Interviewer: An arginine stands out beside a patch of valines, leucine and isoleucine on our target, the flagellar protein FlbD from Lichenibacterium. The binder is a nanobody, numbered sequentially along its chain.

The target sequence is: MRFLRLTQANTGVTIHVNMDQVVVIAPNKTGGAVLLTTAVDKDAARIVPVKETPQEVVAMLDAGAKPAG

The starting nanobody is: QVQLVESGGGLVQAGASLRLSCAASGSISSDSIHLMGWYRQAPGKQRELVAAIAASGTKTNYADSVKGRFTISRDRAKNMVYLQMNSLKPEDTAVYYCNFIIWADGEFQESWGQGTQVTVSS

How do they meet?

Designer: Every structure and outcome here is computed, not measured. The binder's Tyr39 and Asn99 hydrogen-bond to that arginine, target Arg46, and its Glu110 adds a salt bridge. CDR3 covers much of the hydrophobic patch, while CDR2 reaches exposed target backbone. Each trial alters the best binder so far, the reference.

Interviewer: How would Phe108 to Val change the interaction with the target?

Designer: It is predicted to weaken it. In CDR3, Phe108 rests against target Val24, Ala26, Val34, Leu36 and Ile47. Valine is probably too short to span that surface, and the variant has no reliable placement.

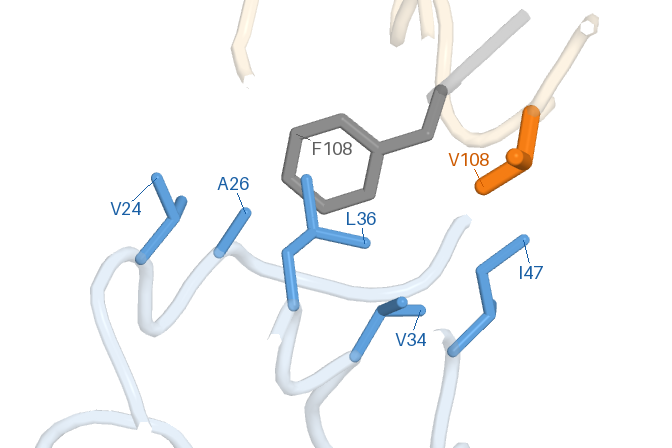
Phe108 to Val beside target Val24, Ala26, Val34, Leu36 and Ile47, with the old side chain gray, the new one orange and target residues blue. Here and below, any dashes link polar atoms that lie close in one sampled model; some don't hold up in repeat predictions, and the text doesn't count them.

Interviewer: Do Lys59 to Val and Trp103 to Phe improve affinity?

Designer: No, predicted affinity drops. Lys59 in CDR2 hydrogen-bonds to the backbone of target Asp20 and Val22, and Trp103 in CDR3 touches target Ala26. A valine side chain cannot make such bonds, but the pose becomes uncertain and either substitution could be responsible.

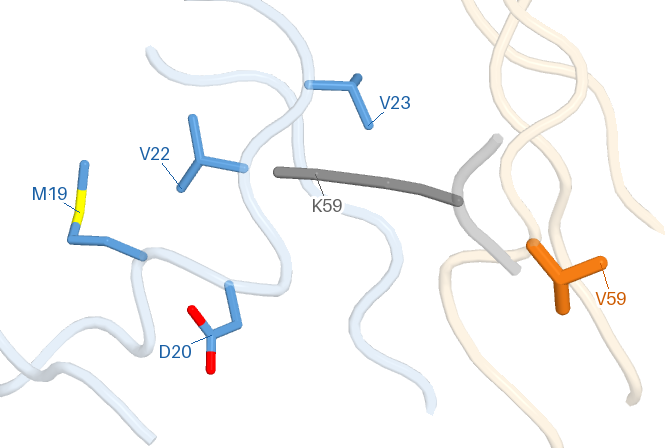
Lys59 to Val, overlaid on the earlier pose, near target Asp20, Val22 and Val23.

Interviewer: What does Thr58 to Asp do to binding?

Designer: It strengthens predicted binding, and Asp58 enters the reference. Neither residue at this CDR2 position keeps a lasting contact with the target, so the contacts don't explain the gain.

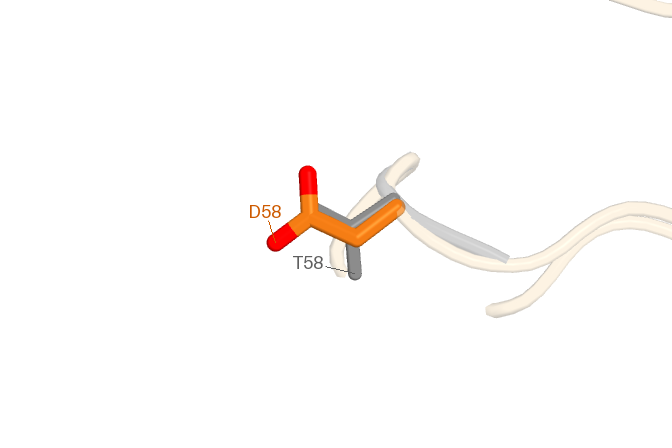
Thr58 to Asp, with no target residue near enough to draw.

Interviewer: How do Ala52 to Pro and Asn61 to His alter recognition of the target?

Designer: Modelled recognition worsens sharply. Both original CDR2 residues touch target Thr38, and Asn61 also bonds to its backbone and meets target Val40. No convincing pose remains. Proline may distort the strand, or histidine may fit poorly.

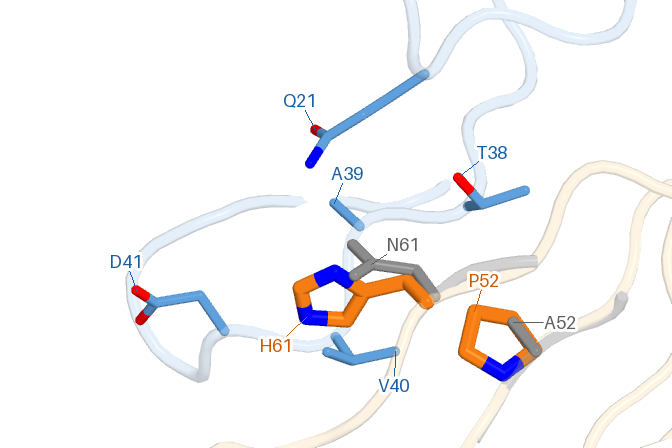
Ala52 to Pro and Asn61 to His, overlaid on the earlier pose, near target Thr38 and Val40.

Interviewer: How would Lys59 to Tyr and Asn61 to Tyr change the interaction?

Designer: They would be expected to weaken it greatly. The residues replaced hydrogen-bond to the target backbone at Asp20, Val22 and Thr38. Two bulky rings may crowd that close approach, though the variant's position is too uncertain to tell.

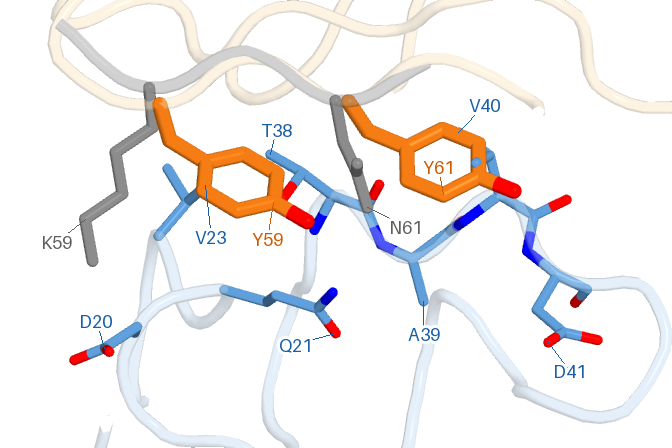
Lys59 to Tyr and Asn61 to Tyr, overlaid on the earlier pose, near target Asp20, Val23 and Thr38.

Interviewer: Tell me whether Lys59 to Leu with Glu110 to Ile improves affinity.

Designer: No, computed affinity drops steeply. Hydrocarbon side chains can supply neither Lys59's bonds to the target backbone nor the salt bridge from Glu110, in CDR3, to target Arg46. Either loss could explain why the binder finds no clear placement.

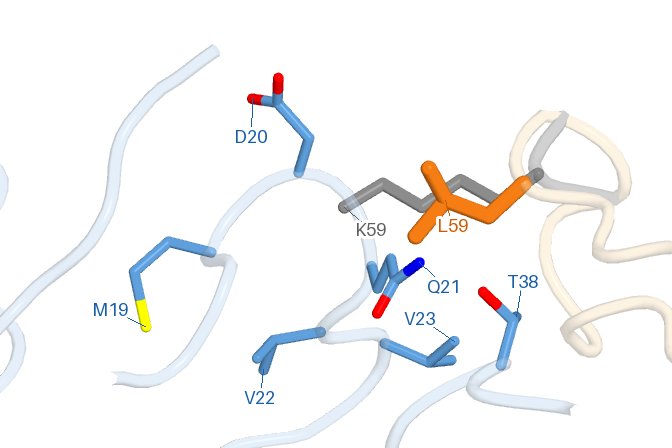
Lys59 to Leu, overlaid on the earlier pose, near target Asp20, Val22 and Val23.

Interviewer: What does His34 to Tyr do to binding?

Designer: It weakens predicted binding. In CDR1, histidine touches target Val24. Tyrosine keeps that contact and reaches target Leu36, but the binder's Leu35 loses its own contact there. The larger ring may simply displace its neighbour.

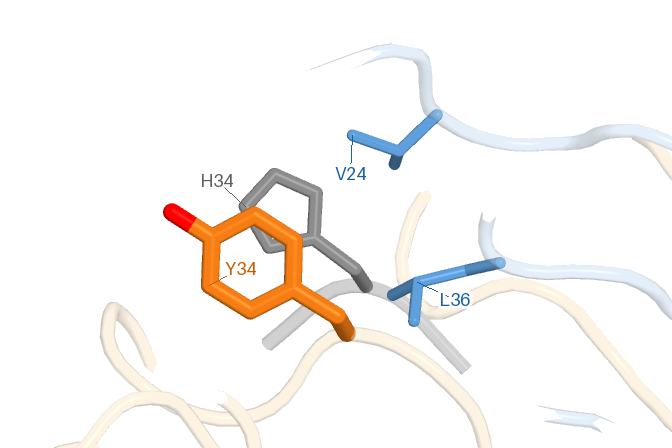
His34 to Tyr beside target Val24 and Leu36.

Interviewer: How do His34 to Asp and Phe108 to Tyr alter recognition?

Designer: Recognition is predicted to worsen. Both original rings lie on the hydrophobic patch, sharing target Val24, and the variant has no dependable pose. A charge or hydroxyl there may be costly to bury, but their effects aren't separated.

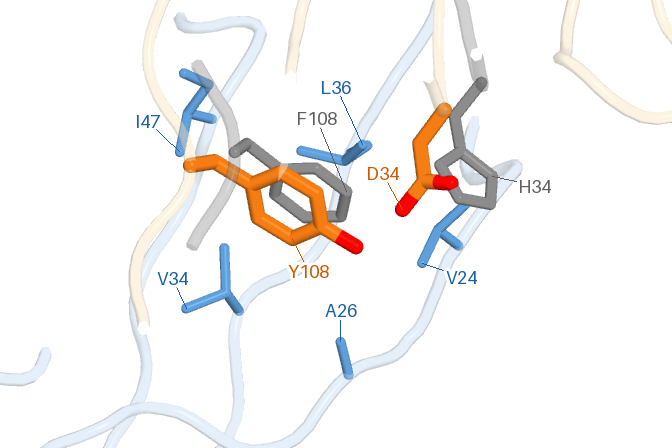
His34 to Asp and Phe108 to Tyr beside target Val24, Val34, Leu36 and Ile47.

Interviewer: How would His34 to Tyr with Ala55 to Gly change the interaction?

Designer: It would strengthen it greatly in the prediction, and both join the reference. The pose shifts, and position 34 trades target Val24 for Leu36. Binder Leu35 gains target Val23, and binder Tyr39 lies against target Thr38 and Val40 instead of Arg46. Binder Leu49 leaves target Val40, and binder Ala52 leaves target Thr38.

Since Tyr34 alone fares worse, Gly55 makes the difference in this pairing. Neither alanine nor glycine holds a target contact there, so glycine may act by letting CDR2 adjust its shape.

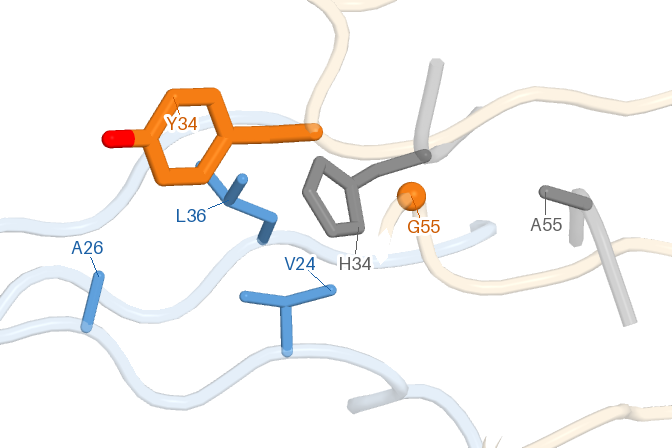
His34 to Tyr and Ala55 to Gly, with target Val24, Ala26 and Leu36.

Interviewer: Do Tyr34 to His and Ser56 to Ile improve affinity?

Designer: No, expected affinity falls a long way. Tyr34 leans on target Leu36, while Ser56 in CDR2 has no stable contact. The variant cannot be placed reliably, perhaps because it lacks tyrosine, perhaps because isoleucine constrains the loop.

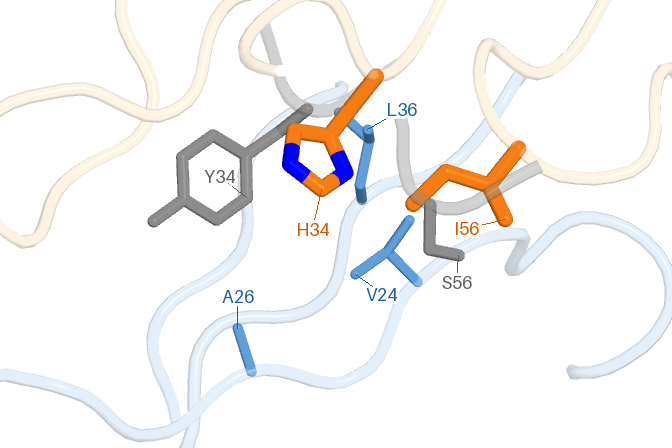
Tyr34 to His and Ser56 to Ile, with target Val24, Ala26 and Leu36.

Interviewer: What do Tyr34 to Leu and Gly106 to Phe do to binding?

Designer: They weaken modelled binding. Leucine still meets target Leu36, and position 106 in CDR3 has no persistent contact before or after. Binder Tyr39 and Trp112 gain packing against target Arg46, but binder Phe108 slips off target Leu36, which may outweigh that.

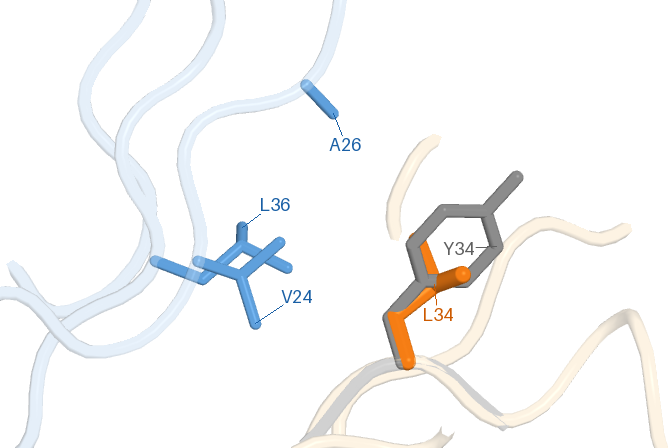
Tyr34 to Leu beside target Val24, Ala26 and Leu36.

Interviewer: How do Tyr34 to Leu and Phe108 to Ser alter recognition?

Designer: Predicted recognition becomes far worse. Both rings meet target Leu36, and Phe108 also covers target Val34 and Ile47. No trustworthy pose emerges. Small, polar serine probably leaves the patch uncovered, although the leucine may contribute.

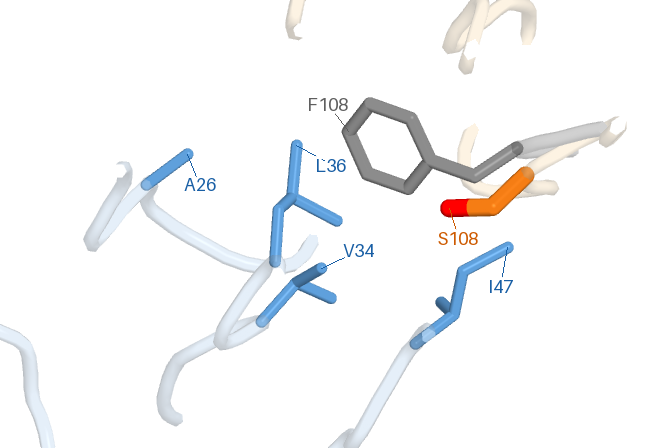
Phe108 to Ser beside target Ala26, Val34, Leu36 and Ile47.

Interviewer: How would Asn99 to Lys change the interaction?

Designer: It is predicted to weaken it severely. Asn99 in CDR3 hydrogen-bonds to target Arg46. Lysine cannot accept that bond and would put a positive charge beside another, a likely reason the binder has no settled position.

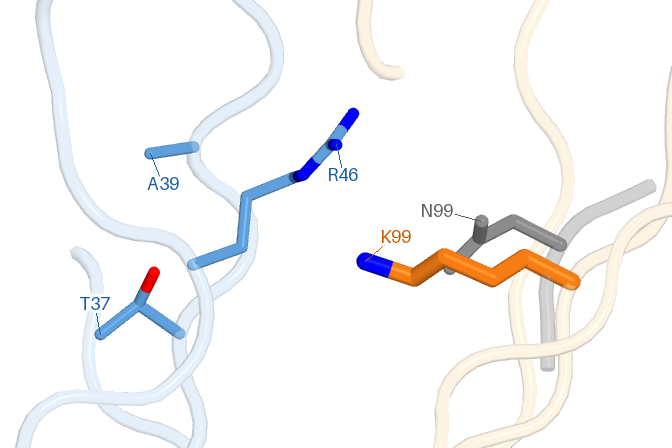
Asn99 to Lys near target Thr37, Ala39 and Arg46.

Interviewer: Does the binder's Met36 to Leu, with Asn61 to Met, improve affinity?

Designer: Yes, predicted affinity improves, and both are carried forward. Asn61, by now bonded to the backbone of target Asp20, gives way to a methionine lying against target Asp20, Gln21, Val23 and Thr38. Its flexible chain may fit that surface well. Binder position 36, in CDR1, has no lasting target contact either way but could help indirectly.

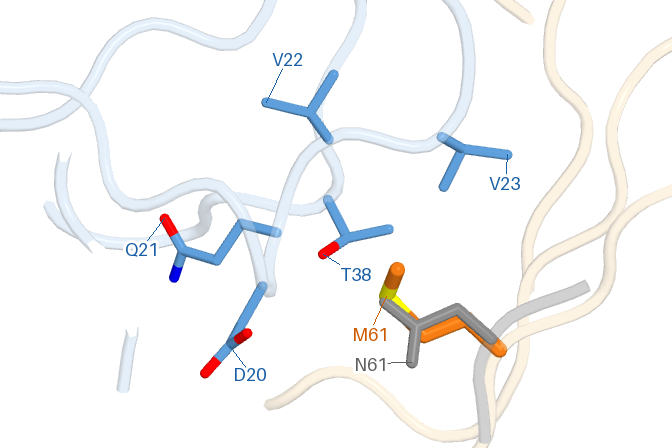
Asn61 to Met beside target Asp20, Gln21, Val23 and Thr38.

Interviewer: What does Ile101 to Asp do to binding?

Designer: It greatly weakens computed binding. Ile101 in CDR3 nestles against target Leu36, Arg46 and Ile47. Aspartate forms a salt bridge with the arginine and keeps Ile47 but loses Leu36, while binder Met61 loses target Asp20. The new charge pair apparently cannot repay the lost hydrophobic packing.

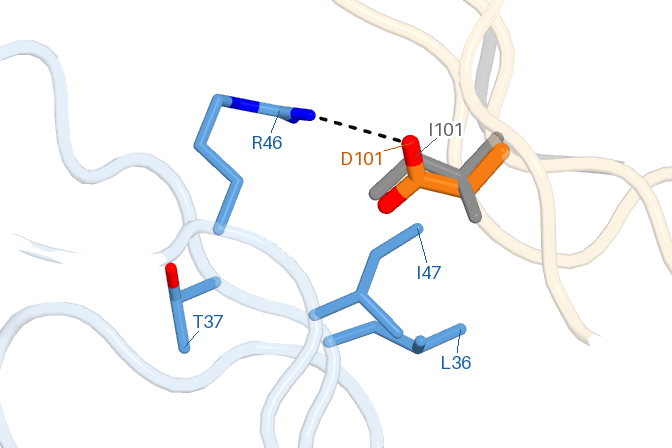
Ile101 to Asp beside target Leu36, Arg46 and Ile47.

Interviewer: How do Tyr34 to Ala and Phe108 to Tyr alter recognition?

Designer: Predicted recognition is about the same, so the reference stays. Tyr34 touches target Ala26 and Leu36, whereas alanine only grazes target Val24 and Leu36. Tyr108 loses target Ala26 but still covers Val34, Leu36 and Ile47, which may be enough.

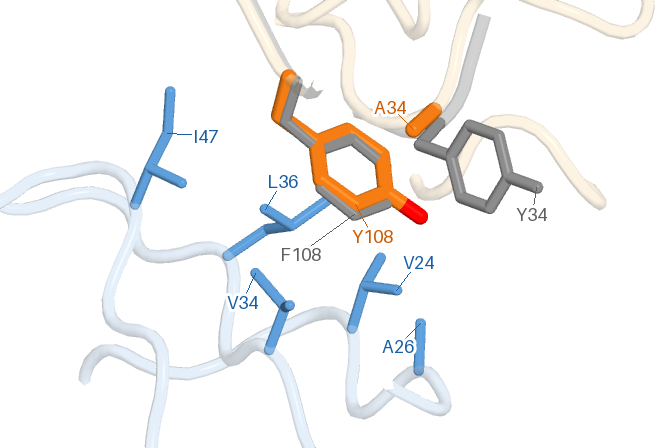
Tyr34 to Ala and Phe108 to Tyr beside target Ala26, Val34, Leu36 and Ile47.

Interviewer: How would Ile101 to Arg change the interaction?

Designer: It would be expected to weaken it greatly. Arginine leaves target Leu36 and Ile47, bonds to the backbone of target Thr37 and Ala39, and sits near target Arg46. The pose shifts: binder Tyr34 and Tyr39 gain bonds to target backbone, while binder Leu35 trades target Val23, Leu36 and Thr37 for Thr38. Charge repulsion and lost packing probably outweigh the new bonds.

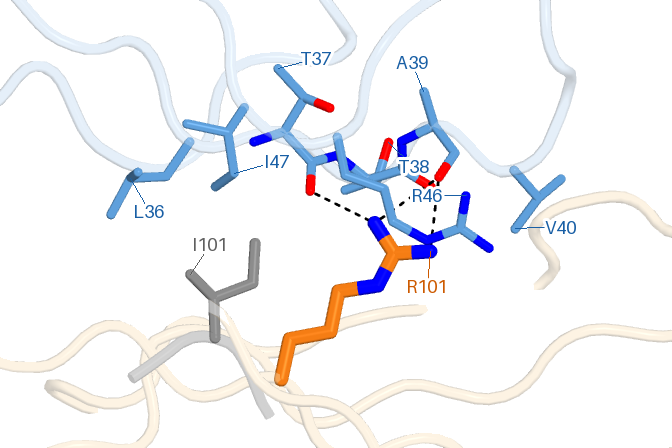
Ile101 to Arg near target Leu36, Thr37, Thr38, Ala39 and Arg46.

Interviewer: Does Tyr34 to Phe improve affinity?

Designer: No, modelled affinity drops sharply. Tyr34 rests on target Ala26 and Leu36, and removing just its hydroxyl leaves the pose unresolved. The contacts don't explain this: the hydroxyl shows no bond to the target, and alanine is tolerated here alongside binder Tyr108.

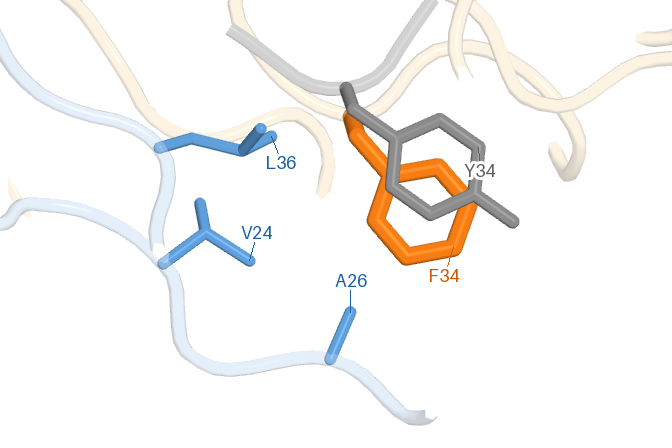
Tyr34 to Phe beside target Val24, Ala26 and Leu36.

Interviewer: What does Gly106 to Glu do to binding?

Designer: Nothing notable; predicted binding holds steady, and the reference keeps glycine. Both residues hydrogen-bond to target Lys29 through their own backbone, which may explain the tolerance. Glutamate adds no salt bridge, and binder Met61 loses touch with target Asp20.

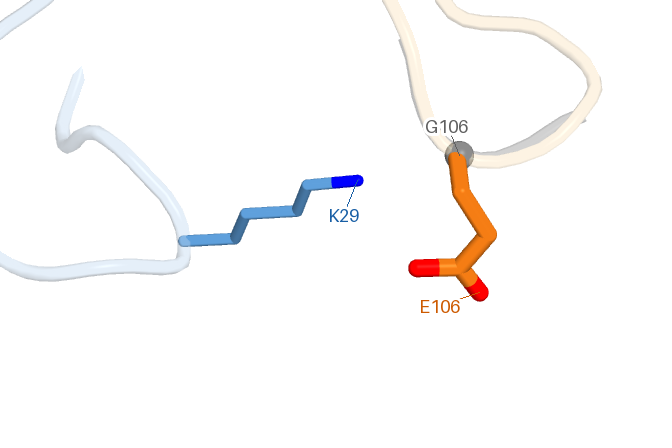
Gly106 to Glu beside target Lys29.

Interviewer: Which design is best overall?

Designer: The one carrying His34 to Tyr, Met36 to Leu, Ala55 to Gly, Thr58 to Asp and Asn61 to Met. It is predicted to bind far better than the start, with a confidently modelled interface.

Its sequence is: QVQLVESGGGLVQAGASLRLSCAASGSISSDSIYLLGWYRQAPGKQRELVAAIAGSGDKTMYADSVKGRFTISRDRAKNMVYLQMNSLKPEDTAVYYCNFIIWADGEFQESWGQGTQVTVSS

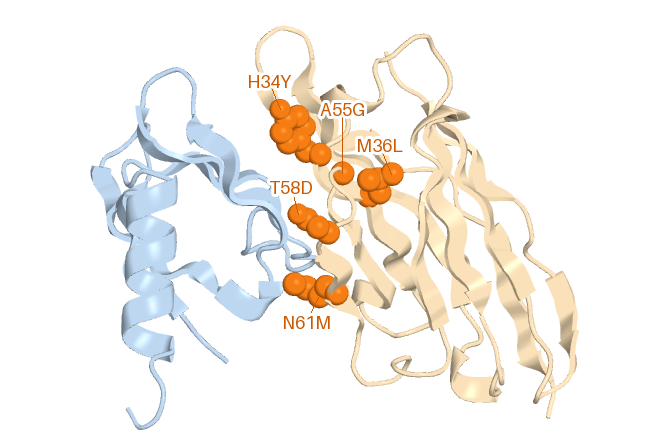
The whole final complex, with the target pale blue, the binder pale orange and side chains that differ from the start as orange spheres.

Interviewer: So what does this target want from a binder?

Designer: The predictions favor hydrophobic cover over target Val34, Leu36 and Ile47, supplied by binder Ile101 and an aromatic ring at 108, with Leu35 alongside. Around target Arg46, they favor the binder's hydrogen-bonding Tyr39 and Asn99 and its acidic Glu110. In CDR2, they favor Lys59 reaching target backbone and flexible Met61, the latter seen only together with binder Leu36.

They also favor binder Asp58, and Gly55 paired with Tyr34, so positions without lasting contacts can matter. Position 34 follows no simple rule and seems to depend on the rest of the binder.

The predictions argue against either charge at binder position 101, lysine at 99, small side chains at 108 and phenylalanine at 34, and every pair that replaces Lys59 fares worse. Here, a new salt bridge or hydrogen bond appears a poor trade for uncovering the hydrophobic patch.